A tyrosine on a helix of the MioC homolog from Pasteurellales was the landmark of this site, lying just beyond a glycine-rich loop. A 94-residue minibinder was modelled against that surface, touching it mainly through its first and third helices. Every structure and binding effect below came from prediction and is at best a plausible estimate, since nothing was measured.

Target sequence: MKTKICIITGSTLGGAEYVAEHIAEILEQQDYPVRLEHGPNFEEVIDEKCWLVVTSTHGAGELPDNIKPLFEKLAFHPKQLADLRFAVIGLGNSDYDTFCHAVDHVEQLLLSKDALQLCESLRMDMLTITDPEHTAEQWLPQFLSQL

Starting binder: MKTLVVKITGKPENIKIDERQLKRIKRYAKDGGLKVVKVEGDTIELVPEPTEKLNKKYNSLKTDKEKEDYKLALKIDIQVLVRGEGVKVEVVER

Predicted structure:
């Protein structure tokens, strides 16, 4: 059985959801079990073993409101995540100094909890990218090769 | 009370609206979606009509920094909606 992938999304108007739904379709076509969670609570995802986090960045480099509580609770939770494998996709805008800093925050937190980052994060610059679903498709083999 | 406006600049033949993202925006806003309210040359204005959730959230923010951060968050998601070479997206107050 192929690795179950829990896709976790955060955005204000569904931009991360758009990208994640496209990825979920591709993964399902390749017979991966997928759990897709838009703005989940900590308790909904903490028992999943493989996370793909897809998040946009607010102007100050913060996580979107719908995913921020998950990572805040995780930051104060004593459980280490040594069995967790993860990767991150970020949507940002390079006109801002905080370009994709939400990705940096997710990486730093999960690594501090001993989670294993499977591959380099994808940082999408919405200033220049015209086809974000295709961009994510081209990145996906890097992630899948590390499962 | 201020209303947020999405301004899209670019050659009309280069502008593509992604129907899947538009459907998602309508669901998130729980309203009629985005309404084209103005077309002048290369500029199209969209207003989220009647956007209870978006405008209510925006008008509850207390600082200029919070308001600018919120506009950026919307801009990123709108940049998923609107495609095209040379196309620019801004989110502004009216």
């Amino acid at each position: 059985m192929k690795t179950k992938i829990c896709i976790i999304t955060g955005s204000t108007l569904g931009g991360a959801e758009y990208v994640a739904e496209h990825i979920a379709e591709i993964l399902e076509q390749q017979d991966y079990p997928v759990r897709l969670e838009h703005g989940p609570n900590f308790e909904e995802v903490i028992d999943e073993k493989c996370w793909l986090v897809v998040t946009s960045t607010h102007g100050a480099g913060e996580l979107p409101d719908n995913i921020k509580p998950l990572f805040e609770k995780l930051a104060f939770h004593p459980k280490q995540l040594a069995d967790l494998r993860f990767a991150v996709i970020g949507l940002g805008n390079s006109d801002y100094d905080t370009f994709c800093h939400a990705v940096d925050h997710v990486e730093q937190l999960l690594l501090s909890k001993d989670a294993l980052q499977l591959c380099e994060s994808l940082r999408m610059d919405m200033l220049t990218i015209t086809d974000p679903e295709h961009t994510a498709e081209q990145w996906l083999p890097q992630f899948l090769s590390q499962l | 009370m201020k209303t947020l406006v999405v301004k899209i600049t670019g050659k009309p033949e280069n502008i593509k609206i992604d129907e899947r993202q538009l459907k998602r925006i309508k669901r998130y806003a729980k309203d009629g979606g985005l309404k084209v309210v103005k077309v002048e040359g290369d500029t199209i204005e969209l207003v989220p009509e009647p956007t209870e959730k978006l405008n209510k959230k925006y008008n509850s923010l207390k600082t200029d920094k919070e308001k600018e951060d919120y506009k950026l968050a919307l801009k990123i998601d709108i940049q998923v909606l609107v495609r095209g070479e040379g196309v620019k997206v801004e989110v502004v107050e009216r």

Each round mutated the running best, which at first was the starting binder.

Round 1 made I78→Q in the binder's third helix, where isoleucine had rested against target L13. As a result, predicted affinity decreased, and the mutation was dropped. The variant could not be placed reliably on the target. A polar amide was probably a poor partner for the leucine.

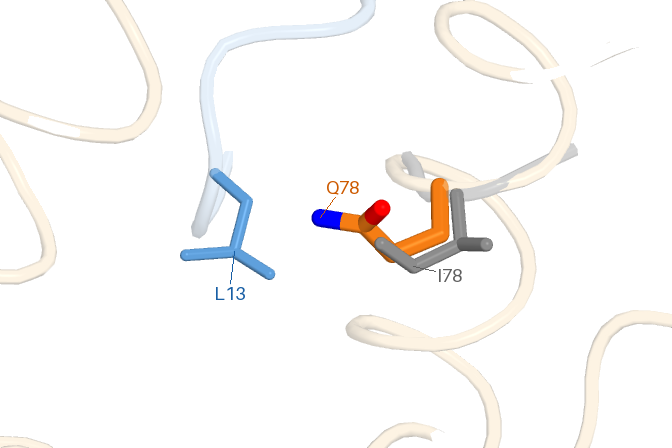
I78→Q beside target L13, with the old side chain in gray, the new one in orange and target residues in blue. Here and below, any dashes link polar atoms that lie close in one sampled model; the text goes by what most predictions agree on, which may be fewer bonds.

Round 2 tried L72→S, replacing a third-helix leucine that touched target G59 and Y96. Against the running best, its modelled binding was judged about equivalent, and it was not kept. Serine still reached Y96 but not G59, and binder Y70 lost contact with target T12. A large side chain seemed dispensable here.

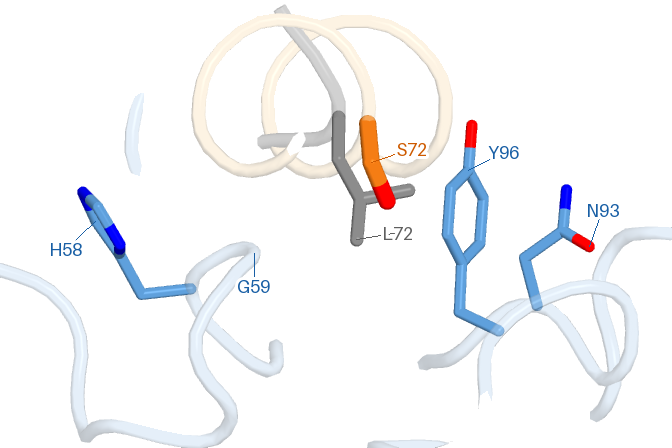
L72→S with target H58, G59, N93 and Y96.

Round 3 paired R24→I and R27→K in the first helix. R24 had lain across target G14, E17, Y18 and E21, forming a salt bridge with E21, which R27 only grazed. Once both were introduced, the predicted interaction strengthened, and this became the running best. I24 kept the contacts with G14, E17 and Y18, while K27 made a salt bridge to E17. Binder R20 gained contacts with target E21 and H22, and binder Q79 let go of target N93 and M126. Compact nonpolar packing or the new charge pair might have helped, but neither mutation was tested alone.

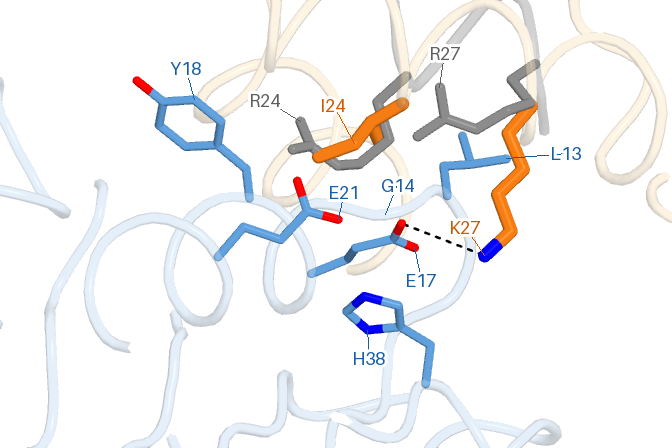
R24→I and R27→K with target G14, E17, Y18 and E21.

Round 4 put L34→F into a binder loop, where leucine had just brushed target L13. In terms of computed binding, the variant was impaired, so L34 stayed. Phenylalanine found no lasting contact. Binder R20 lost its hydrogen bond to target H22, and binder K65 its salt bridge to target D97. The ring may have disturbed the binder's own packing, though the contacts gave no direct explanation.

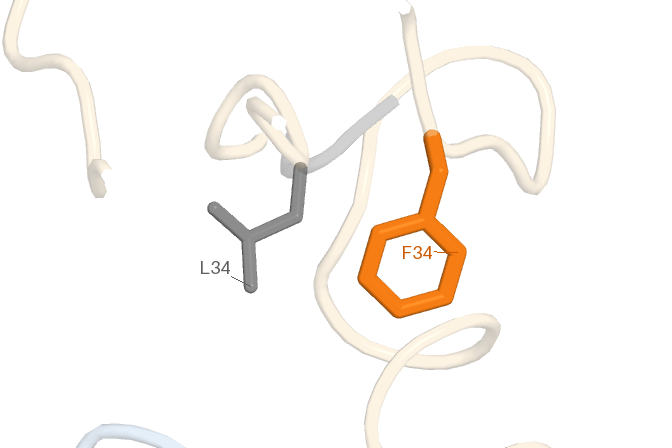
L34→F, with the old binder laid onto the new pose and no target residue near enough to draw.

Round 5 made K27→N, replacing the lysine paired with target E17. The predicted consequence for complex formation was a loss, and K27 was retained. Asparagine made no consistent contact with the target, and the bridge from binder K65 to target D97 also went. A short, neutral side chain presumably lacked both the reach and the charge to engage E17.

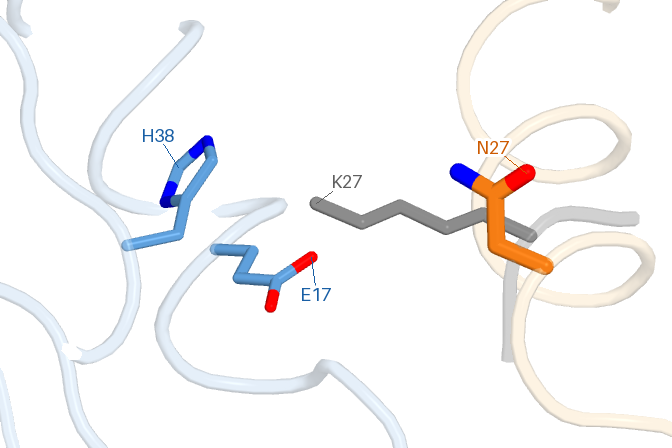
K27→N with target E17 and H38.

Round 6 tested L81→R at a third-helix leucine that leaned on target Y18. The mutation seemed to diminish predicted affinity greatly and was discarded. No dependable bound arrangement emerged. A long, charged side chain was likely hard to accommodate so close to the tyrosine and the adjoining loop.

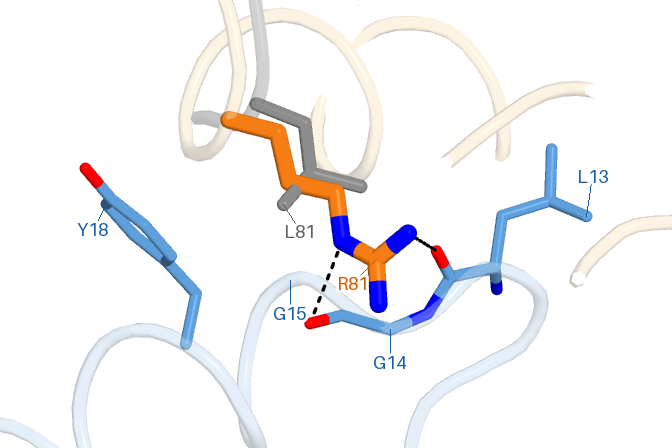
L81→R with target L13, G14, G15 and Y18.

Round 7 combined D18→K and D77→S. D18, in a binder loop, had hydrogen-bonded to target Y18. D77, in the third helix, had hydrogen-bonded to the backbone of target T12 and L13 and nestled against L13 and G15. With these mutations, computed affinity fell steeply, and neither was kept. The modelled complex was too uncertain to read. Backbone NH groups in a glycine-rich loop often cradle an anion, so the lost carboxylate at 77 was a plausible cause, but this round could not separate the two changes.

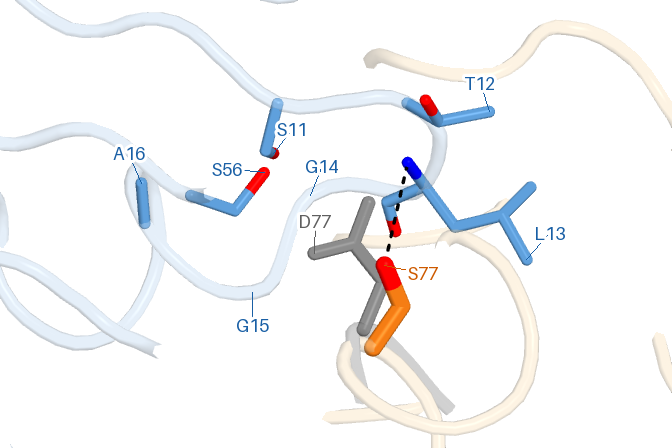
D77→S with the target stretch from S11 to A16 and target S56.

Round 8 changed that same loop-binding aspartate alone, as D77→Y. Compared with the running best, its predicted binding was judged far worse, and D77 remained. The binder had no trustworthy placement. Tyrosine removed the charge and added a ring that was probably too large for the loop.

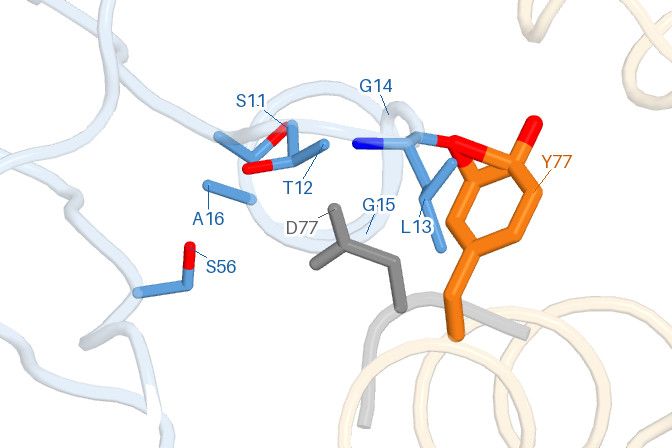
D77→Y with target T12, L13, G14, G15 and S56.

Round 9 made Q21→A in the first helix, where glutamine had sat against target Y18. Once alanine was in place, the modelled interaction strengthened greatly, and the variant became the running best. A21 still touched Y18. Binder D77 gained a hydrogen bond to the backbone of target G14, and binder R83 gained one to Y18, although some contacts elsewhere lapsed, including binder K65 with target D97. The small methyl group may have let the binder settle more closely around the tyrosine and into the loop.

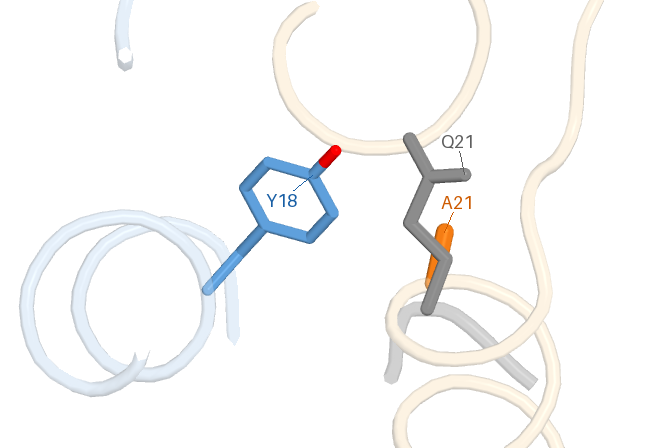
Q21→A beside target Y18.

Round 10 joined L72→M with D77→I. L72 had been touching target N93 and Y96, while D77 hydrogen-bonded along the target backbone from T12 to G15. Predicted binding was severely impaired, and the pair was set aside. M72 kept only Y96, and I77 merely touched L13, with the backbone hydrogen bonds gone. Since position 72 had tolerated serine, the likelier cause was isoleucine facing polar backbone groups that it could not satisfy.

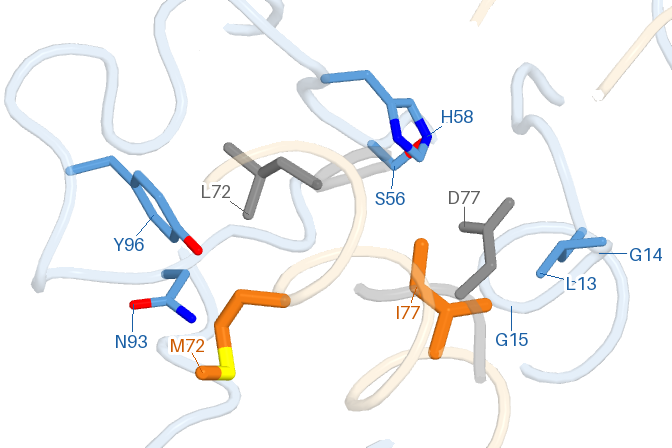
L72→M and D77→I with target L13, G14, G15, N93 and Y96.

Round 11 brought I24→M and V80→D together. I24 had covered target G14, E17 and Y18, and V80, in the third helix, had fitted among target G15, Y18 and M126. The computed effect on complex formation was a large loss, so the running best stood. No credible pose was obtained. Burying a carboxylate among largely nonpolar neighbours would be costly, although a share for the methionine could not be excluded.

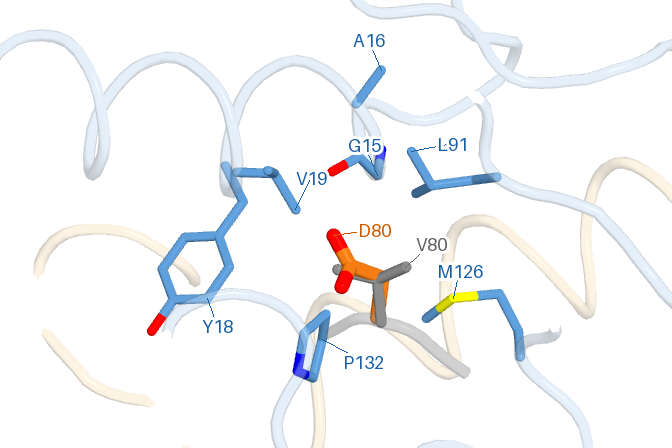
V80→D with target G15, Y18, V19, L91, M126 and P132.

Round 12 tried L74→M at a third-helix position lying against target T12 and L13. The mutation seemed to enhance predicted affinity and was carried forward in the running best. Methionine touched the same residues, so the contacts did not explain the gain. Its flexible, unbranched chain may simply have followed the loop's surface better.

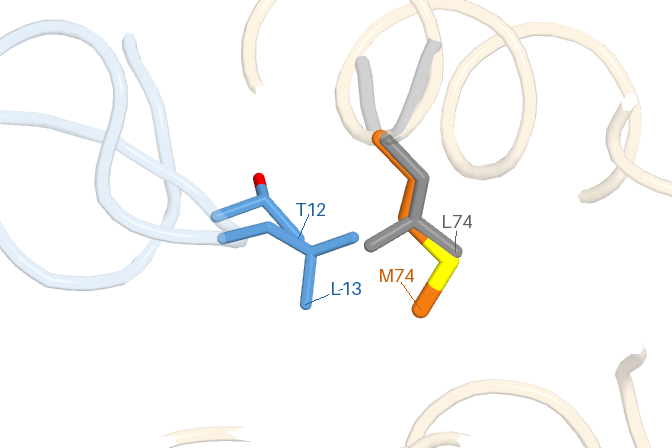
L74→M with target T12 and L13.

Round 13 made D77→S by itself. The aspartate now had hydrogen bonds to target S56 as well as to the backbone from T12 to G15. As a result of the mutation, expected affinity decreased, and D77 was kept. Serine held the backbone bonds to T12 and G15 but lost those to L13, G14 and S56. A new salt bridge from binder K23 to target E21 did not make up the difference. A hydroxyl apparently did only part of the carboxylate's job.

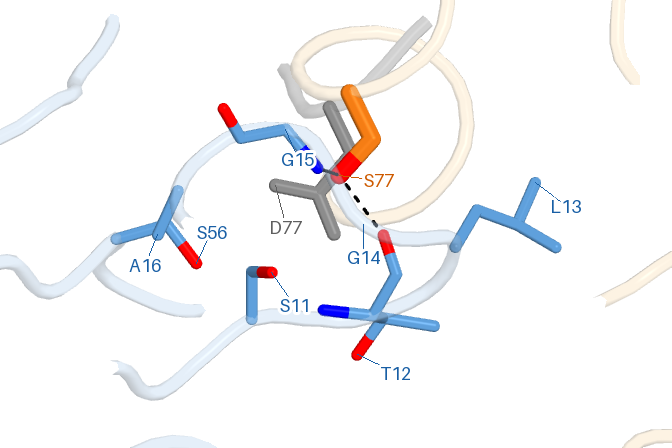
D77→S with target T12, L13, G14, G15 and S56.

Round 14 introduced L81→N at the leucine bordering target Y18. Set against the running best, its computed binding was judged worse, and it was not adopted. Asparagine still touched Y18 and added a hydrogen bond to the backbone of target G14, while binder I76 traded target L91 for M126. The new bond perhaps failed to repay the cost of stripping water from an amide. Together with the arginine result, this suggested a preference for a nonpolar side chain.

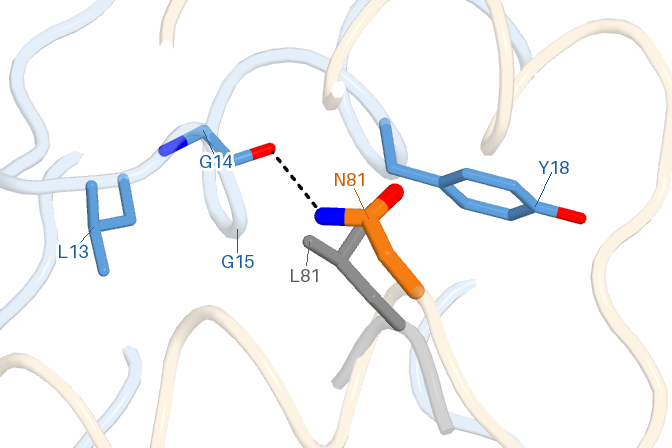
L81→N with target L13, G14, G15 and Y18.

Round 15 combined L54→E and V80→K. L54, in the second helix, had only skimmed target T12 and L13, whereas V80 sat against target G15, Y18 and M126. With both introduced, the predicted interaction weakened sharply, and both were dropped. E54 remained marginal. K80 reached further, adding target V19, L91 and P132 and a salt bridge to E133, but binder D77 lost its bond to target G14, and binder I76 and Q79 also lost contacts. Lysine may have wedged the helix out of place. Both charged replacements for V80 had fared badly, though each came with a second mutation.

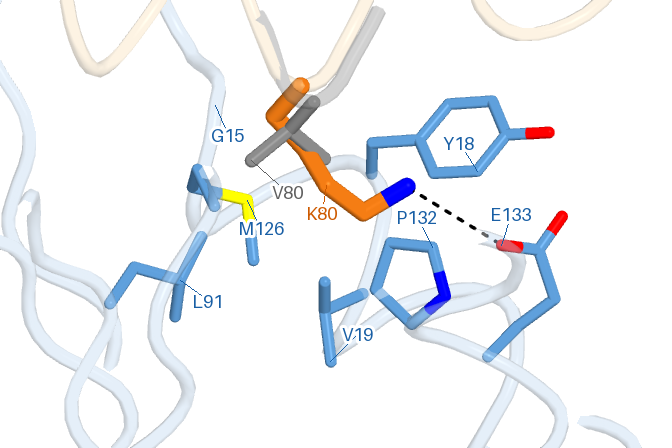
V80→K with target G15, Y18, V19, L91, M126, P132 and E133.

Round 16 made Y28→T in the first helix. The tyrosine had spread over target L13, G14 and E17 and hydrogen-bonded to E17. Modelled binding was impaired, and Y28 stayed. Threonine had no stable contact with the target, and binder D77 lost its bond to the G14 backbone. The shorter side chain probably could not span the gap that the ring had filled.

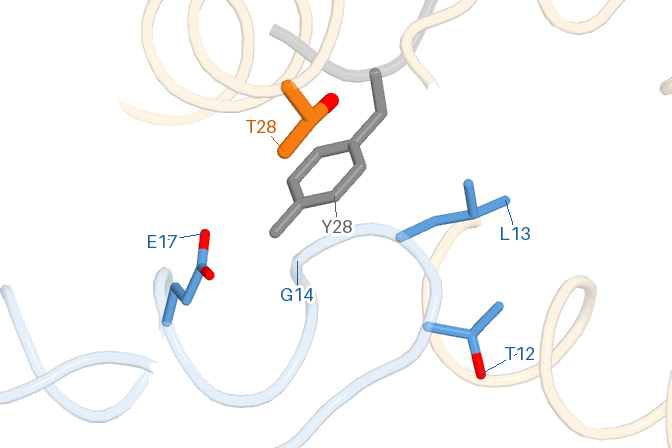
Y28→T with target T12, L13, G14 and E17.

Round 17 tested R20→N, also in the first helix. Arginine had run along target Y18, E21 and H22, with salt bridges to E21 and E25. The predicted consequence for the complex was a loss, so R20 was retained. Asparagine touched only Y18, and binder D77 lost its hydrogen bond to target S56. This acidic face of the target helix seemed to call for length and positive charge.

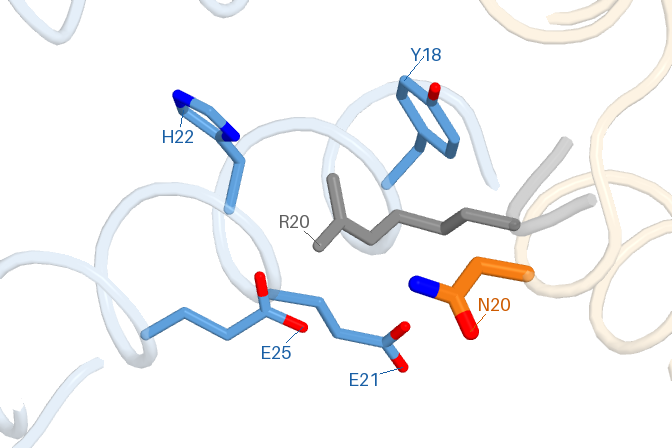
R20→N with target Y18, E21, H22 and E25.

The best design overall was the one from round 12, carrying Q21→A, R24→I, R27→K and L74→M. Its predicted binding ranked far above that of the start, and its interface was modelled with confidence.

Final binder: MKTLVVKITGKPENIKIDERALKIIKKYAKDGGLKVVKVEGDTIELVPEPTEKLNKKYNSLKTDKEKEDYKLAMKIDIQVLVRGEGVKVEVVER

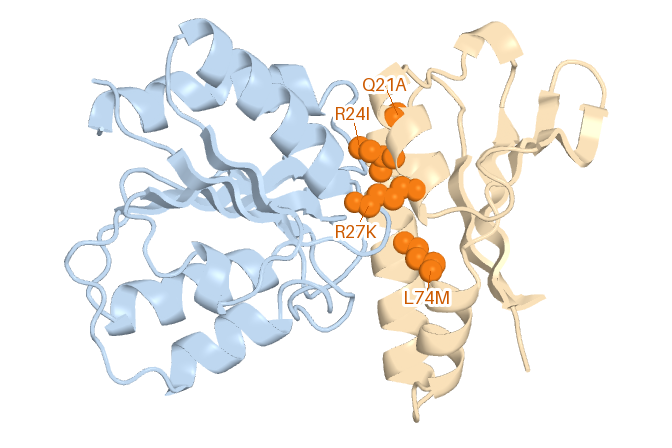
The whole final complex, with the target in pale blue, the binder in pale orange and the side chains that differ from the start as orange spheres.

Above all, the predictions favored an aspartate at binder position 77, hydrogen-bonded to the target backbone from T12 to G15 and to S56. Serine was only a partial substitute, and variants with a bulky or nonpolar residue there fared far worse. Around that anchor they favored nonpolar packing, with binder M74 and I78 on target L13 and binder Y28 reaching across the loop to target E17. Target Y18 was best surrounded by a small residue at binder position 21 and by aliphatic ones at 24, 80 and 81, although the evidence for 24 and 80 came only from paired mutations. Long, basic side chains at binder positions 20 and 27 suited target E21, E25 and E17, while position 72 tolerated a small polar residue. The predictions argued against charged or polar groups at 78, 81 and probably 80, even where they added contacts, and against shortening the side chains that reached the target's acidic helix from 20, 27 and 28.